Our target is a flavodoxin domain-containing protein, or possibly a single domain of it.

Here is its sequence: MAIKMRVLYWSNKAKMKTIANEIKNEFNLTMNAVDKIPPAYSCDKERIVILCISIKEEPEDQLRLFCNGLSKQRAQNVALIIDGNEKGAKYVKDMIIKAGTNLIDEVLFIKGGLPFFSKLSDEERKTVMEWAYRVVDNLQ

And here is the 70-residue minibinder we start from: NLEILEEIAYQIERVESNLRIVYEQAAADPNAPPRDQAIREEMRRMYERLIRERRRDYRRELRRYRRENQ

Backbone model:
């Protein structure tokens, strides 16, 4: 059975969308699996929602309101890929925990780089995919 | 074909769920700041538009399916 997975992004950096699409391809997900935040289609009954977020400070309103709308019925597990720092990540972690979903403990930090450069290095791709498989192995 | 109709129906259900979330959040937060209220109103309009668009897509594909299976 294929895992019900979504990969959403919140970033002005093209690389974060590339990461989301490469995860989609690795897990053979449909085109609807990847979207920006807020997504067109709800995350209802998804086993895992991966959020690819660029953040260094308080979340912007759209990101905050999206995270506040999550629940166990709308994202059983949430995992984070962060372009930013621990402070930015903490804001998102706190919102996900408050929403009552299961936050996957291992956060992947990856640099988004320049806004128009979308390429993921071979080393970064390996890191992302190894992390993604660990996430899948540790779902509730 | 039938798979396309099923996909559009799935999309409609998921947009309707997003709209329901917006209404639930507004009801749970009646004293929300004006900027939160404005964002929720914008999201409501966006999801309502998307529902209309997907329903039109569904009707179009249903007509195509019916023609091809006569």
């Amino acid at each position: 059975m294929a895992i019900k997975m979504r990969v959403l992004y919140w970033s002005n950096k093209a690389k974060m969308k590339t990461i989301a699409n490469e995860i989609k391809n690795e897990f053979n997900l449909t085109m609807n699996a990847v979207d920006k935040i807020p997504p067109a289609y709800s995350c209802d009954k998804e086993r895992i929602v991966i959020l690819c977020i660029s953040i260094k400070e308080e979340p912007e309103d759209q990101l905050r309101l999206f995270c506040n709308g999550l629940s166990k019925q709308r994202a059983q597990n949430v995992a984070l890929i962060i372009d930013g720092n621990e402070k930015g990540a903490k804001y998102v972690k706190d919102m996900i925990i408050k929403a009552g979903t299961n936050l996957i403990d291992e956060v992947l930090f990856i640099k988004g780089g320049l806004p128009f450069f979308s390429k993921l290095s071979d080393e970064e791709r390996k890191t992302v995919m190894e992390w993604a498989y660990r996430v899948v192995d540790n779902l509730q | 074909n039938l798979e396309i109709l099923e996909e559009i129906a799935y999309q409609i259900e998921r947009v309707e769920s997003n709209l329901r979330i917006v209404y639930e959040q507004a009801a749970a937060d009646p004293n929300a700041p004006p900027r939160d209220q404005a964002i929720r109103e914008e999201m409501r309009r966006m999801y309502e538009r998307l529902i209309r668009e997907r329903r039109r897509d569904y009707r179009r594909e249903l007509r195509r399916y019916r023609r091809e299976n006569q």

The site has two neighbouring parts. The binder's first helix lies along a target loop running from P39 to E46, while its second helix meets that loop and a target helix carrying D61, R64 and L65. Every structure and effect we discuss comes from a computed prediction, and none has been confirmed by experiment. We compare each candidate with the parent sequence, meaning the best design up to that point.

We begin with I21A, in the binder's first helix, where the isoleucine rests against the target's R74. Provided I21A is present, the binder's hold is predicted to tighten. Alanine still touches R74, and the binder's R14 trades some contacts with the target's S42 and D44 for one with K45. None of that clearly explains the gain, but I21A joins the parent sequence.

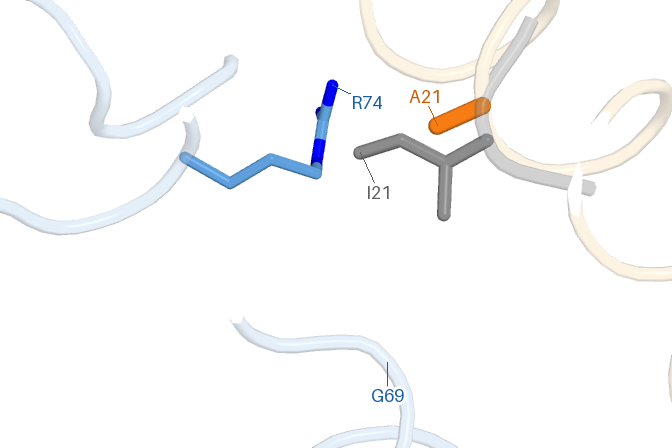
I21A beside the target's G69 and R74, with the old side chain gray, the new one orange and target residues blue. Each close-up shows one of several predicted models, with close polar atoms joined by dashes; the text counts only contacts that most of the models share.

Next comes S17V/Y47F. S17, in the first helix, grazes the target's S42 and R74; Y47, in the second, rests on its A40 and hydrogen-bonds to its P39 backbone. If this pair is engineered in, we expect a far looser partner. Valine packs on S42, but phenylalanine, lacking the hydroxyl, loses the hydrogen bond and hardly reaches P39 or A40. That is a plausible cause, though we cannot separate the two changes.

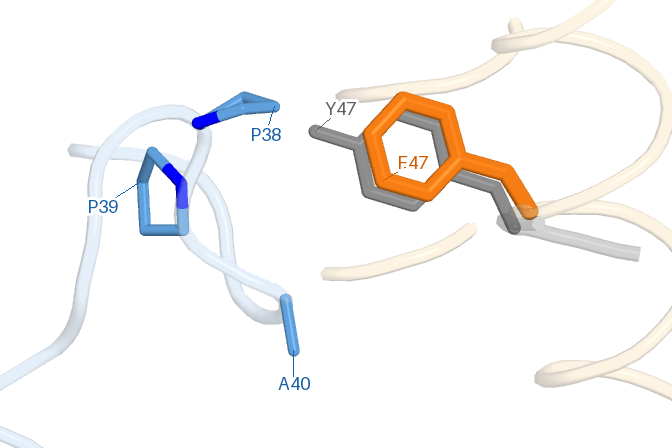
Y47F with the target's P38, P39 and A40.

Now R35K, in the second helix. The arginine lies against the target's D61 and forms a salt bridge with it, close to the positively charged R64. R35K leaves predicted binding about where it was. Lysine reproduces these contacts, so either long, positive side chain seems to serve. The parent sequence keeps arginine.

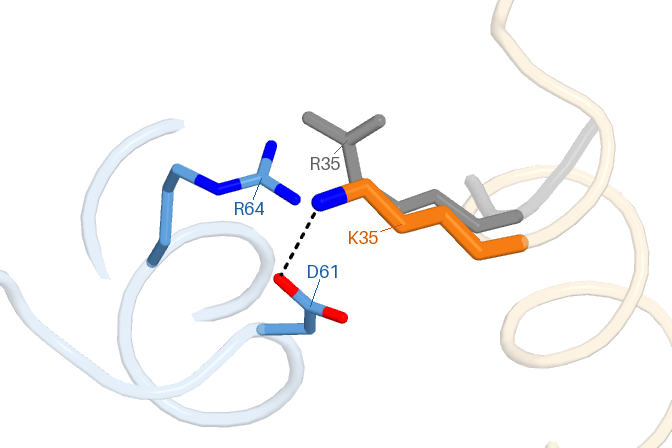
R35K with the target's D61 and R64.

Consider Q11H/N18Y, both in the first helix. Q11 leans on the target's Y41, while N18 hydrogen-bonds to R74 and the backbone of P39 and A40, and touches S42. All told, this variant is predicted to bind far more weakly. It cannot be placed reliably on the target, so we have no new contacts to read. Perhaps tyrosine is too bulky for asparagine's niche, but the histidine could also be responsible.

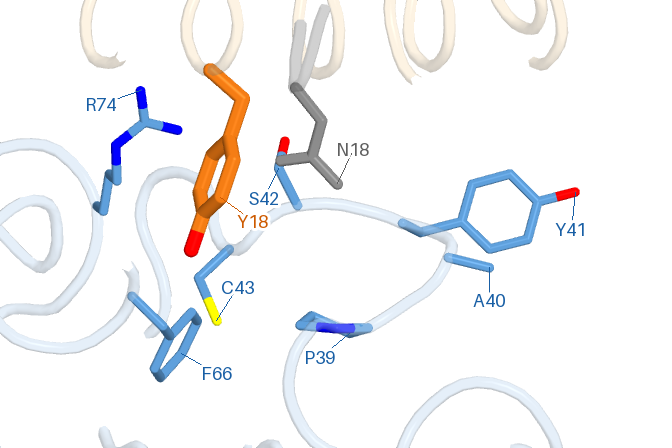
N18Y with the target's P39 to C43, F66 and R74.

Y10E replaces a first-helix tyrosine that only brushes the target's K45. With Y10E, the modelled binder holds on less firmly. Glutamate finds no lasting contact, despite that nearby lysine, and the binder's D36 loses its packing on the target's L65. An aromatic ring may suit this position better than a negative charge, although so light an original contact explains little.

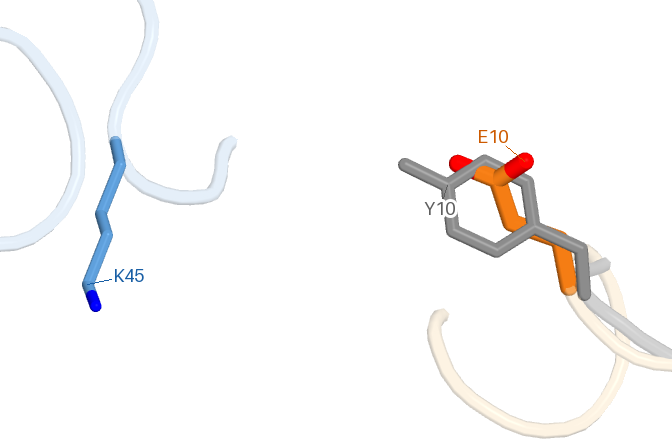
Y10E with the target's K45.

We turn to R14M. This first-helix arginine packs on the target's Y41 and K45, hydrogen-bonds with the S42 backbone and makes a salt bridge to E46, though it sits near the like-charged R6. Provided R14M is present, the predicted hold loosens. Methionine keeps the Y41 packing and the backbone-to-backbone bond with S42. It cannot pair with E46, which suggests that the charge was useful.

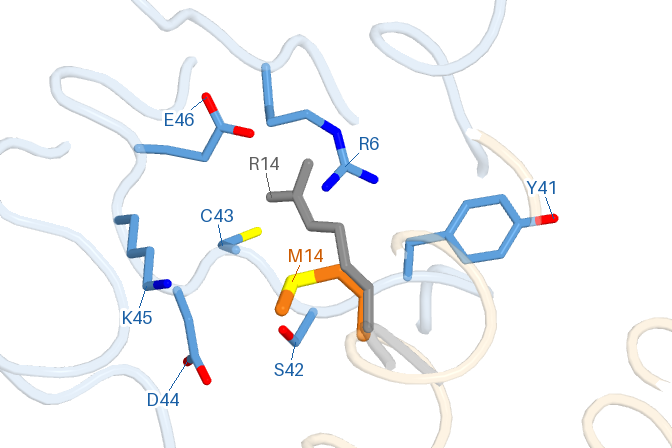
R14M with the target's R6 and Y41 to E46.

R14F puts an aromatic ring in place of the same arginine, the partner of the target's Y41, S42 and E46. If R14F is engineered in, the target should find the binder a far looser partner, by our prediction. No dependable bound arrangement emerges. Presumably a rigid, uncharged ring fits this polar loop poorly.

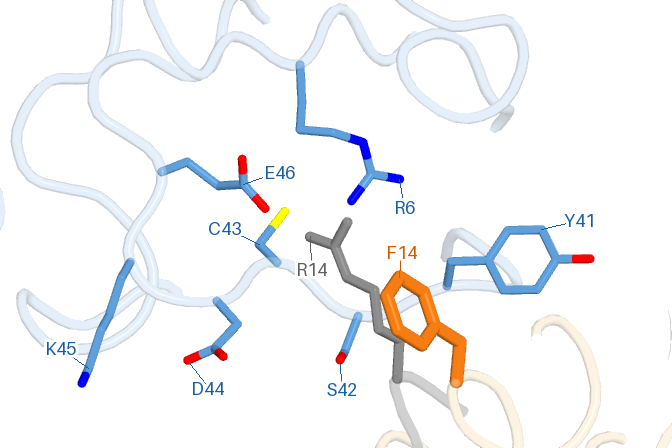
R14F with the target's R6 and Y41 to E46.

R14H offers those same target residues a smaller, polar ring. It leaves us with a weaker predicted binder. Histidine packs on Y41 and S42 and hydrogen-bonds with S42, but the E46 salt bridge is absent. Being shorter and mostly neutral, it probably cannot stand in for arginine's charged tip.

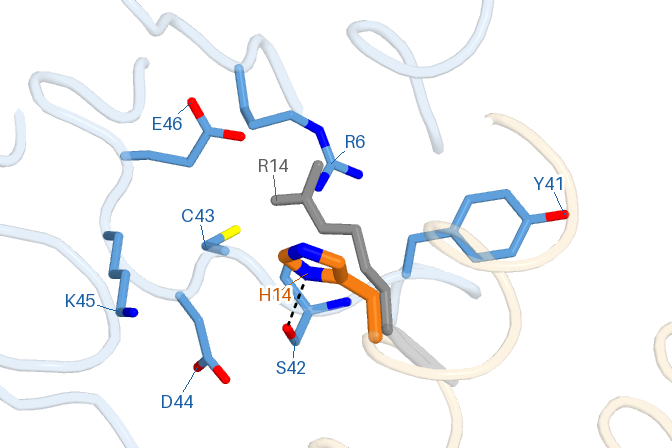
R14H with the target's R6 and Y41 to E46.

Over in the second helix is D36G. The aspartate forms a salt bridge with the target's R64 and rests on L65, near the like-charged D61. All told, the D36G variant is computed to bind much more weakly. Glycine makes no stable contact, and the binder shifts on the target. We have likely lost an anchor, and glycine's flexibility may also unsettle the helix.

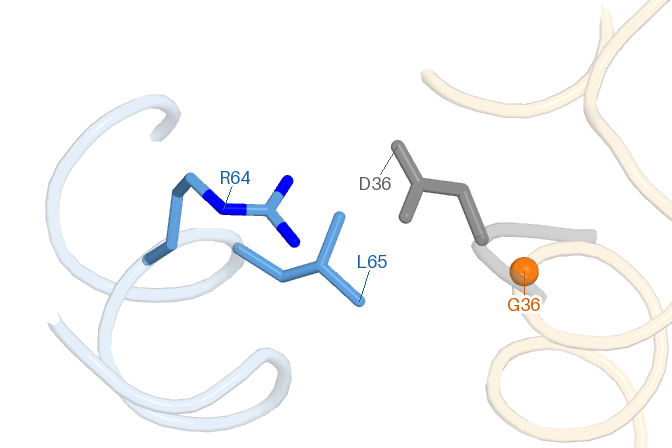
D36G with the target's R64 and L65.

Further along that helix, R54K replaces an arginine that just skims the target's Y41. With R54K, the binder is predicted to hold about as firmly. Lysine packs on Y41 and hydrogen-bonds to it, so a new contact need not bring a gain. We keep arginine.

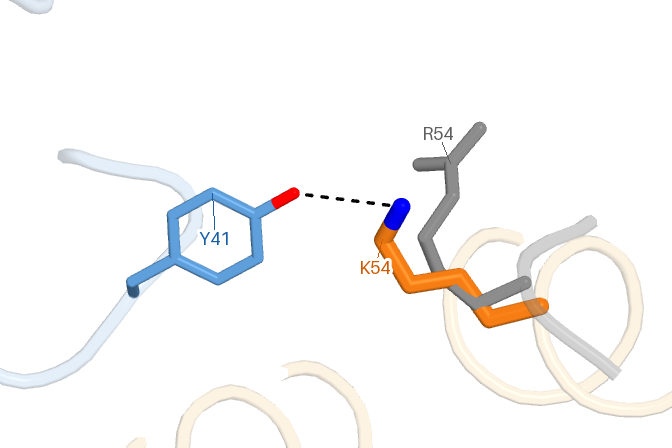
R54K with the target's Y41.

Y10W/M43W alters both helices. Y10 makes its glancing contact with the target's K45, and M43 sits against P38. Provided both tryptophans are present, the predicted hold tightens. W10 lies on the target's N32 and Y41, and the binder's Q11 gains a hydrogen bond to N32. W43 covers the target's P38, Q62, L65 and F66, and hydrogen-bonds to Q62. Broad indole rings plausibly bury more nonpolar surface, though we cannot divide the credit between them. Both enter the parent sequence, alongside I21A.

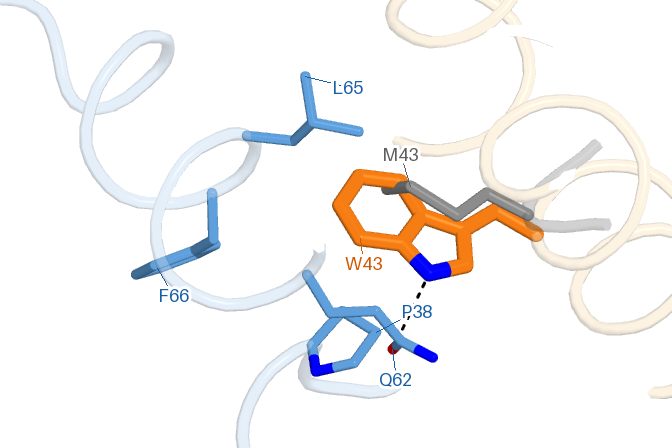
M43W with the target's P38, Q62, L65 and F66.

Now take R14Y/I39V. In this parent sequence, R14 packs on the target's Y41, S42 and D44 and keeps its bonds to S42 and E46. I39, in the second helix, lies on the target's D61, Q62 and L65. If both changes are engineered in, we predict a much looser partner. Tyrosine retains only the Y41 packing, valine no longer reaches D61, and the binder's W10 loses its packing. The earlier results make position 14 the natural suspect, but valine may contribute.

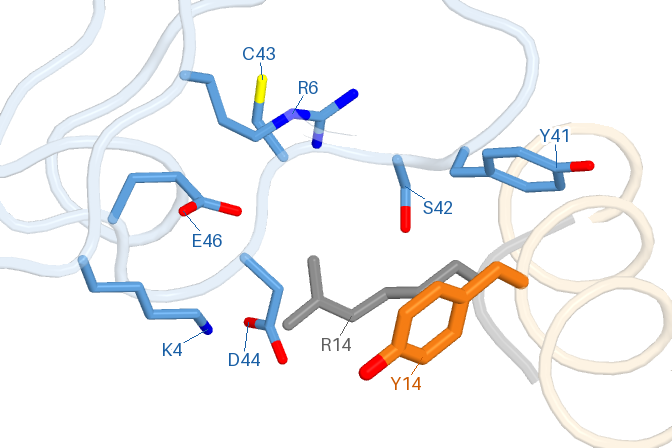
R14Y with the target's K4, R6, Y41 to D44 and E46.

S17L/A21V enlarges two first-helix residues. S17 now hydrogen-bonds to the target's S42, and A21 scarcely meets R74. The pair leaves the binder about equally good in the prediction. Leucine exchanges the hydrogen bond for packing on S42 and D44, while valine remains at the fringe of R74. Both positions look tolerant, unless the effects cancel. The parent sequence stands.

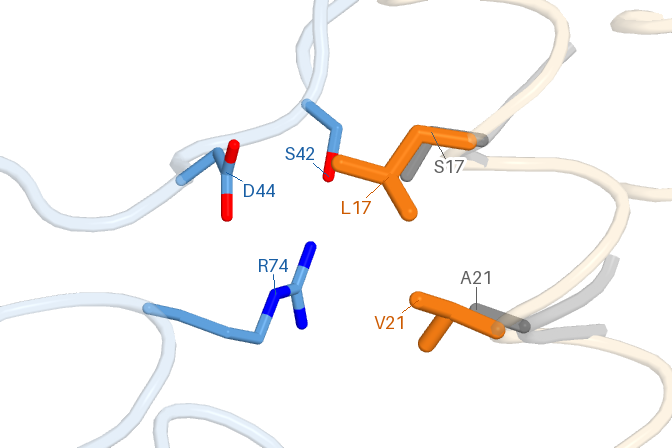
S17L/A21V with the target's S42, D44 and R74.

R14N puts a short amide where arginine spans the target's Y41, S42, D44 and E46. All told, the R14N variant is expected to bind more weakly. Asparagine still touches Y41 and hydrogen-bonds with S42, but loses the D44 packing and the E46 salt bridge. Again, hydrogen bonding alone seems not to replace length and charge.

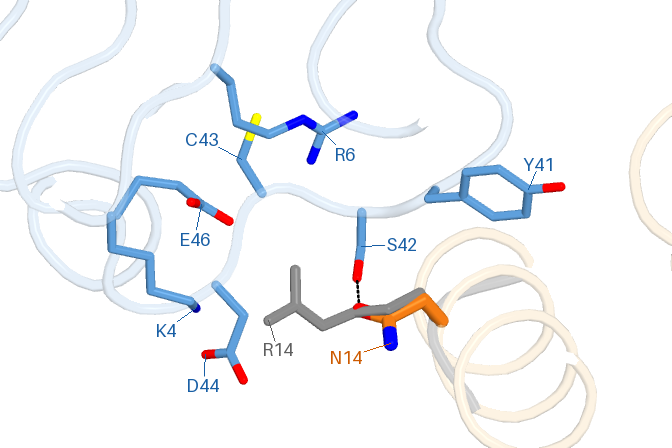
R14N with the target's K4, R6, Y41 to D44 and E46.

Y47R replaces the second-helix tyrosine that rests on the target's A40 and bonds to its P39 backbone. With Y47R, the modelled binder holds far less firmly. Arginine preserves the hydrogen bond but gives up the A40 packing. That packing also faded in the candidate containing Y47F, so we might infer that the ring matters and that the hydroxyl helps seat it.

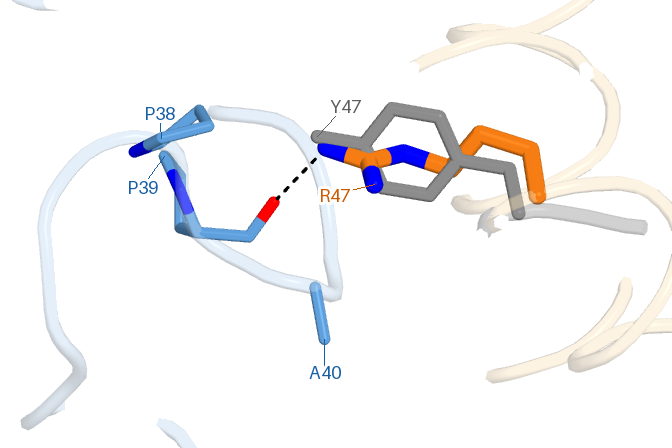
Y47R with the target's P38, P39 and A40.

I51L concerns a second-helix isoleucine with no persistent target contact. Provided I51L is present, the predicted hold stays much the same. Leucine does not engage the target either, as we might expect of so similar a side chain, and isoleucine stays.

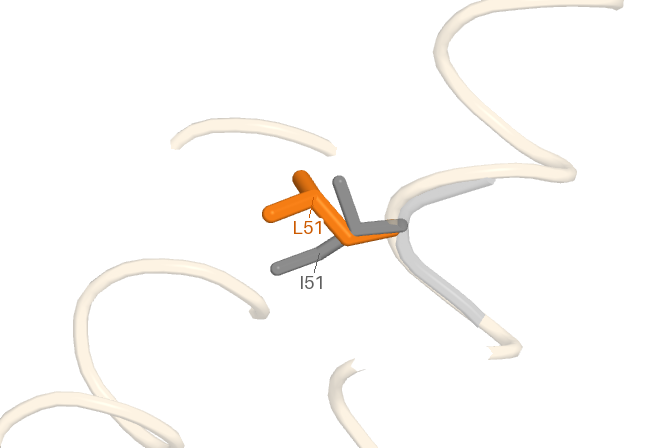
I51L, with no target residue near enough to be drawn.

Our best design therefore carries Y10W/I21A/M43W. It is predicted to bind far better than the starting design, and its modelled interface is a confident one.

Its sequence is: NLEILEEIAWQIERVESNLRAVYEQAAADPNAPPRDQAIREEWRRMYERLIRERRRDYRRELRRYRRENQ

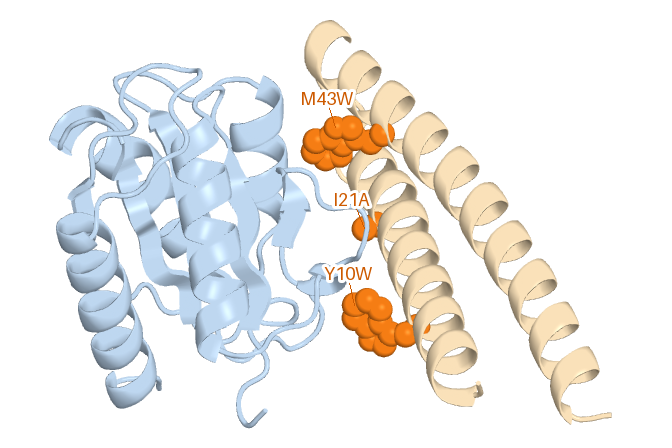
The whole final complex, with the target pale blue, the binder pale orange and the changed side chains as orange spheres.

So what does this target want? Along its loop, the predictions favor a long, positive arginine at binder position 14, reaching E46, and tyrosine at 47, resting on A40 and bonding to the P39 backbone. Against its helix, they favor aspartate at binder position 36, facing R64, and accept arginine or lysine at 35, facing D61. They also favor tryptophans at 10 and 43, tested only together, covering the target's Y41 and its patch around P38, L65 and F66. Alanine is preferred to isoleucine at 21.

The binder's Q11, N18 and I39 are worth keeping, although each was altered only alongside another change. Positions 17, 51 and 54 appear to offer some freedom. The predictions argue against neutral replacements at 14, especially phenylalanine, and against glutamate at 10, glycine at 36 and arginine at 47. In short, they favor a binder that pairs with the target's charges and lays aromatic rings over its nonpolar patches.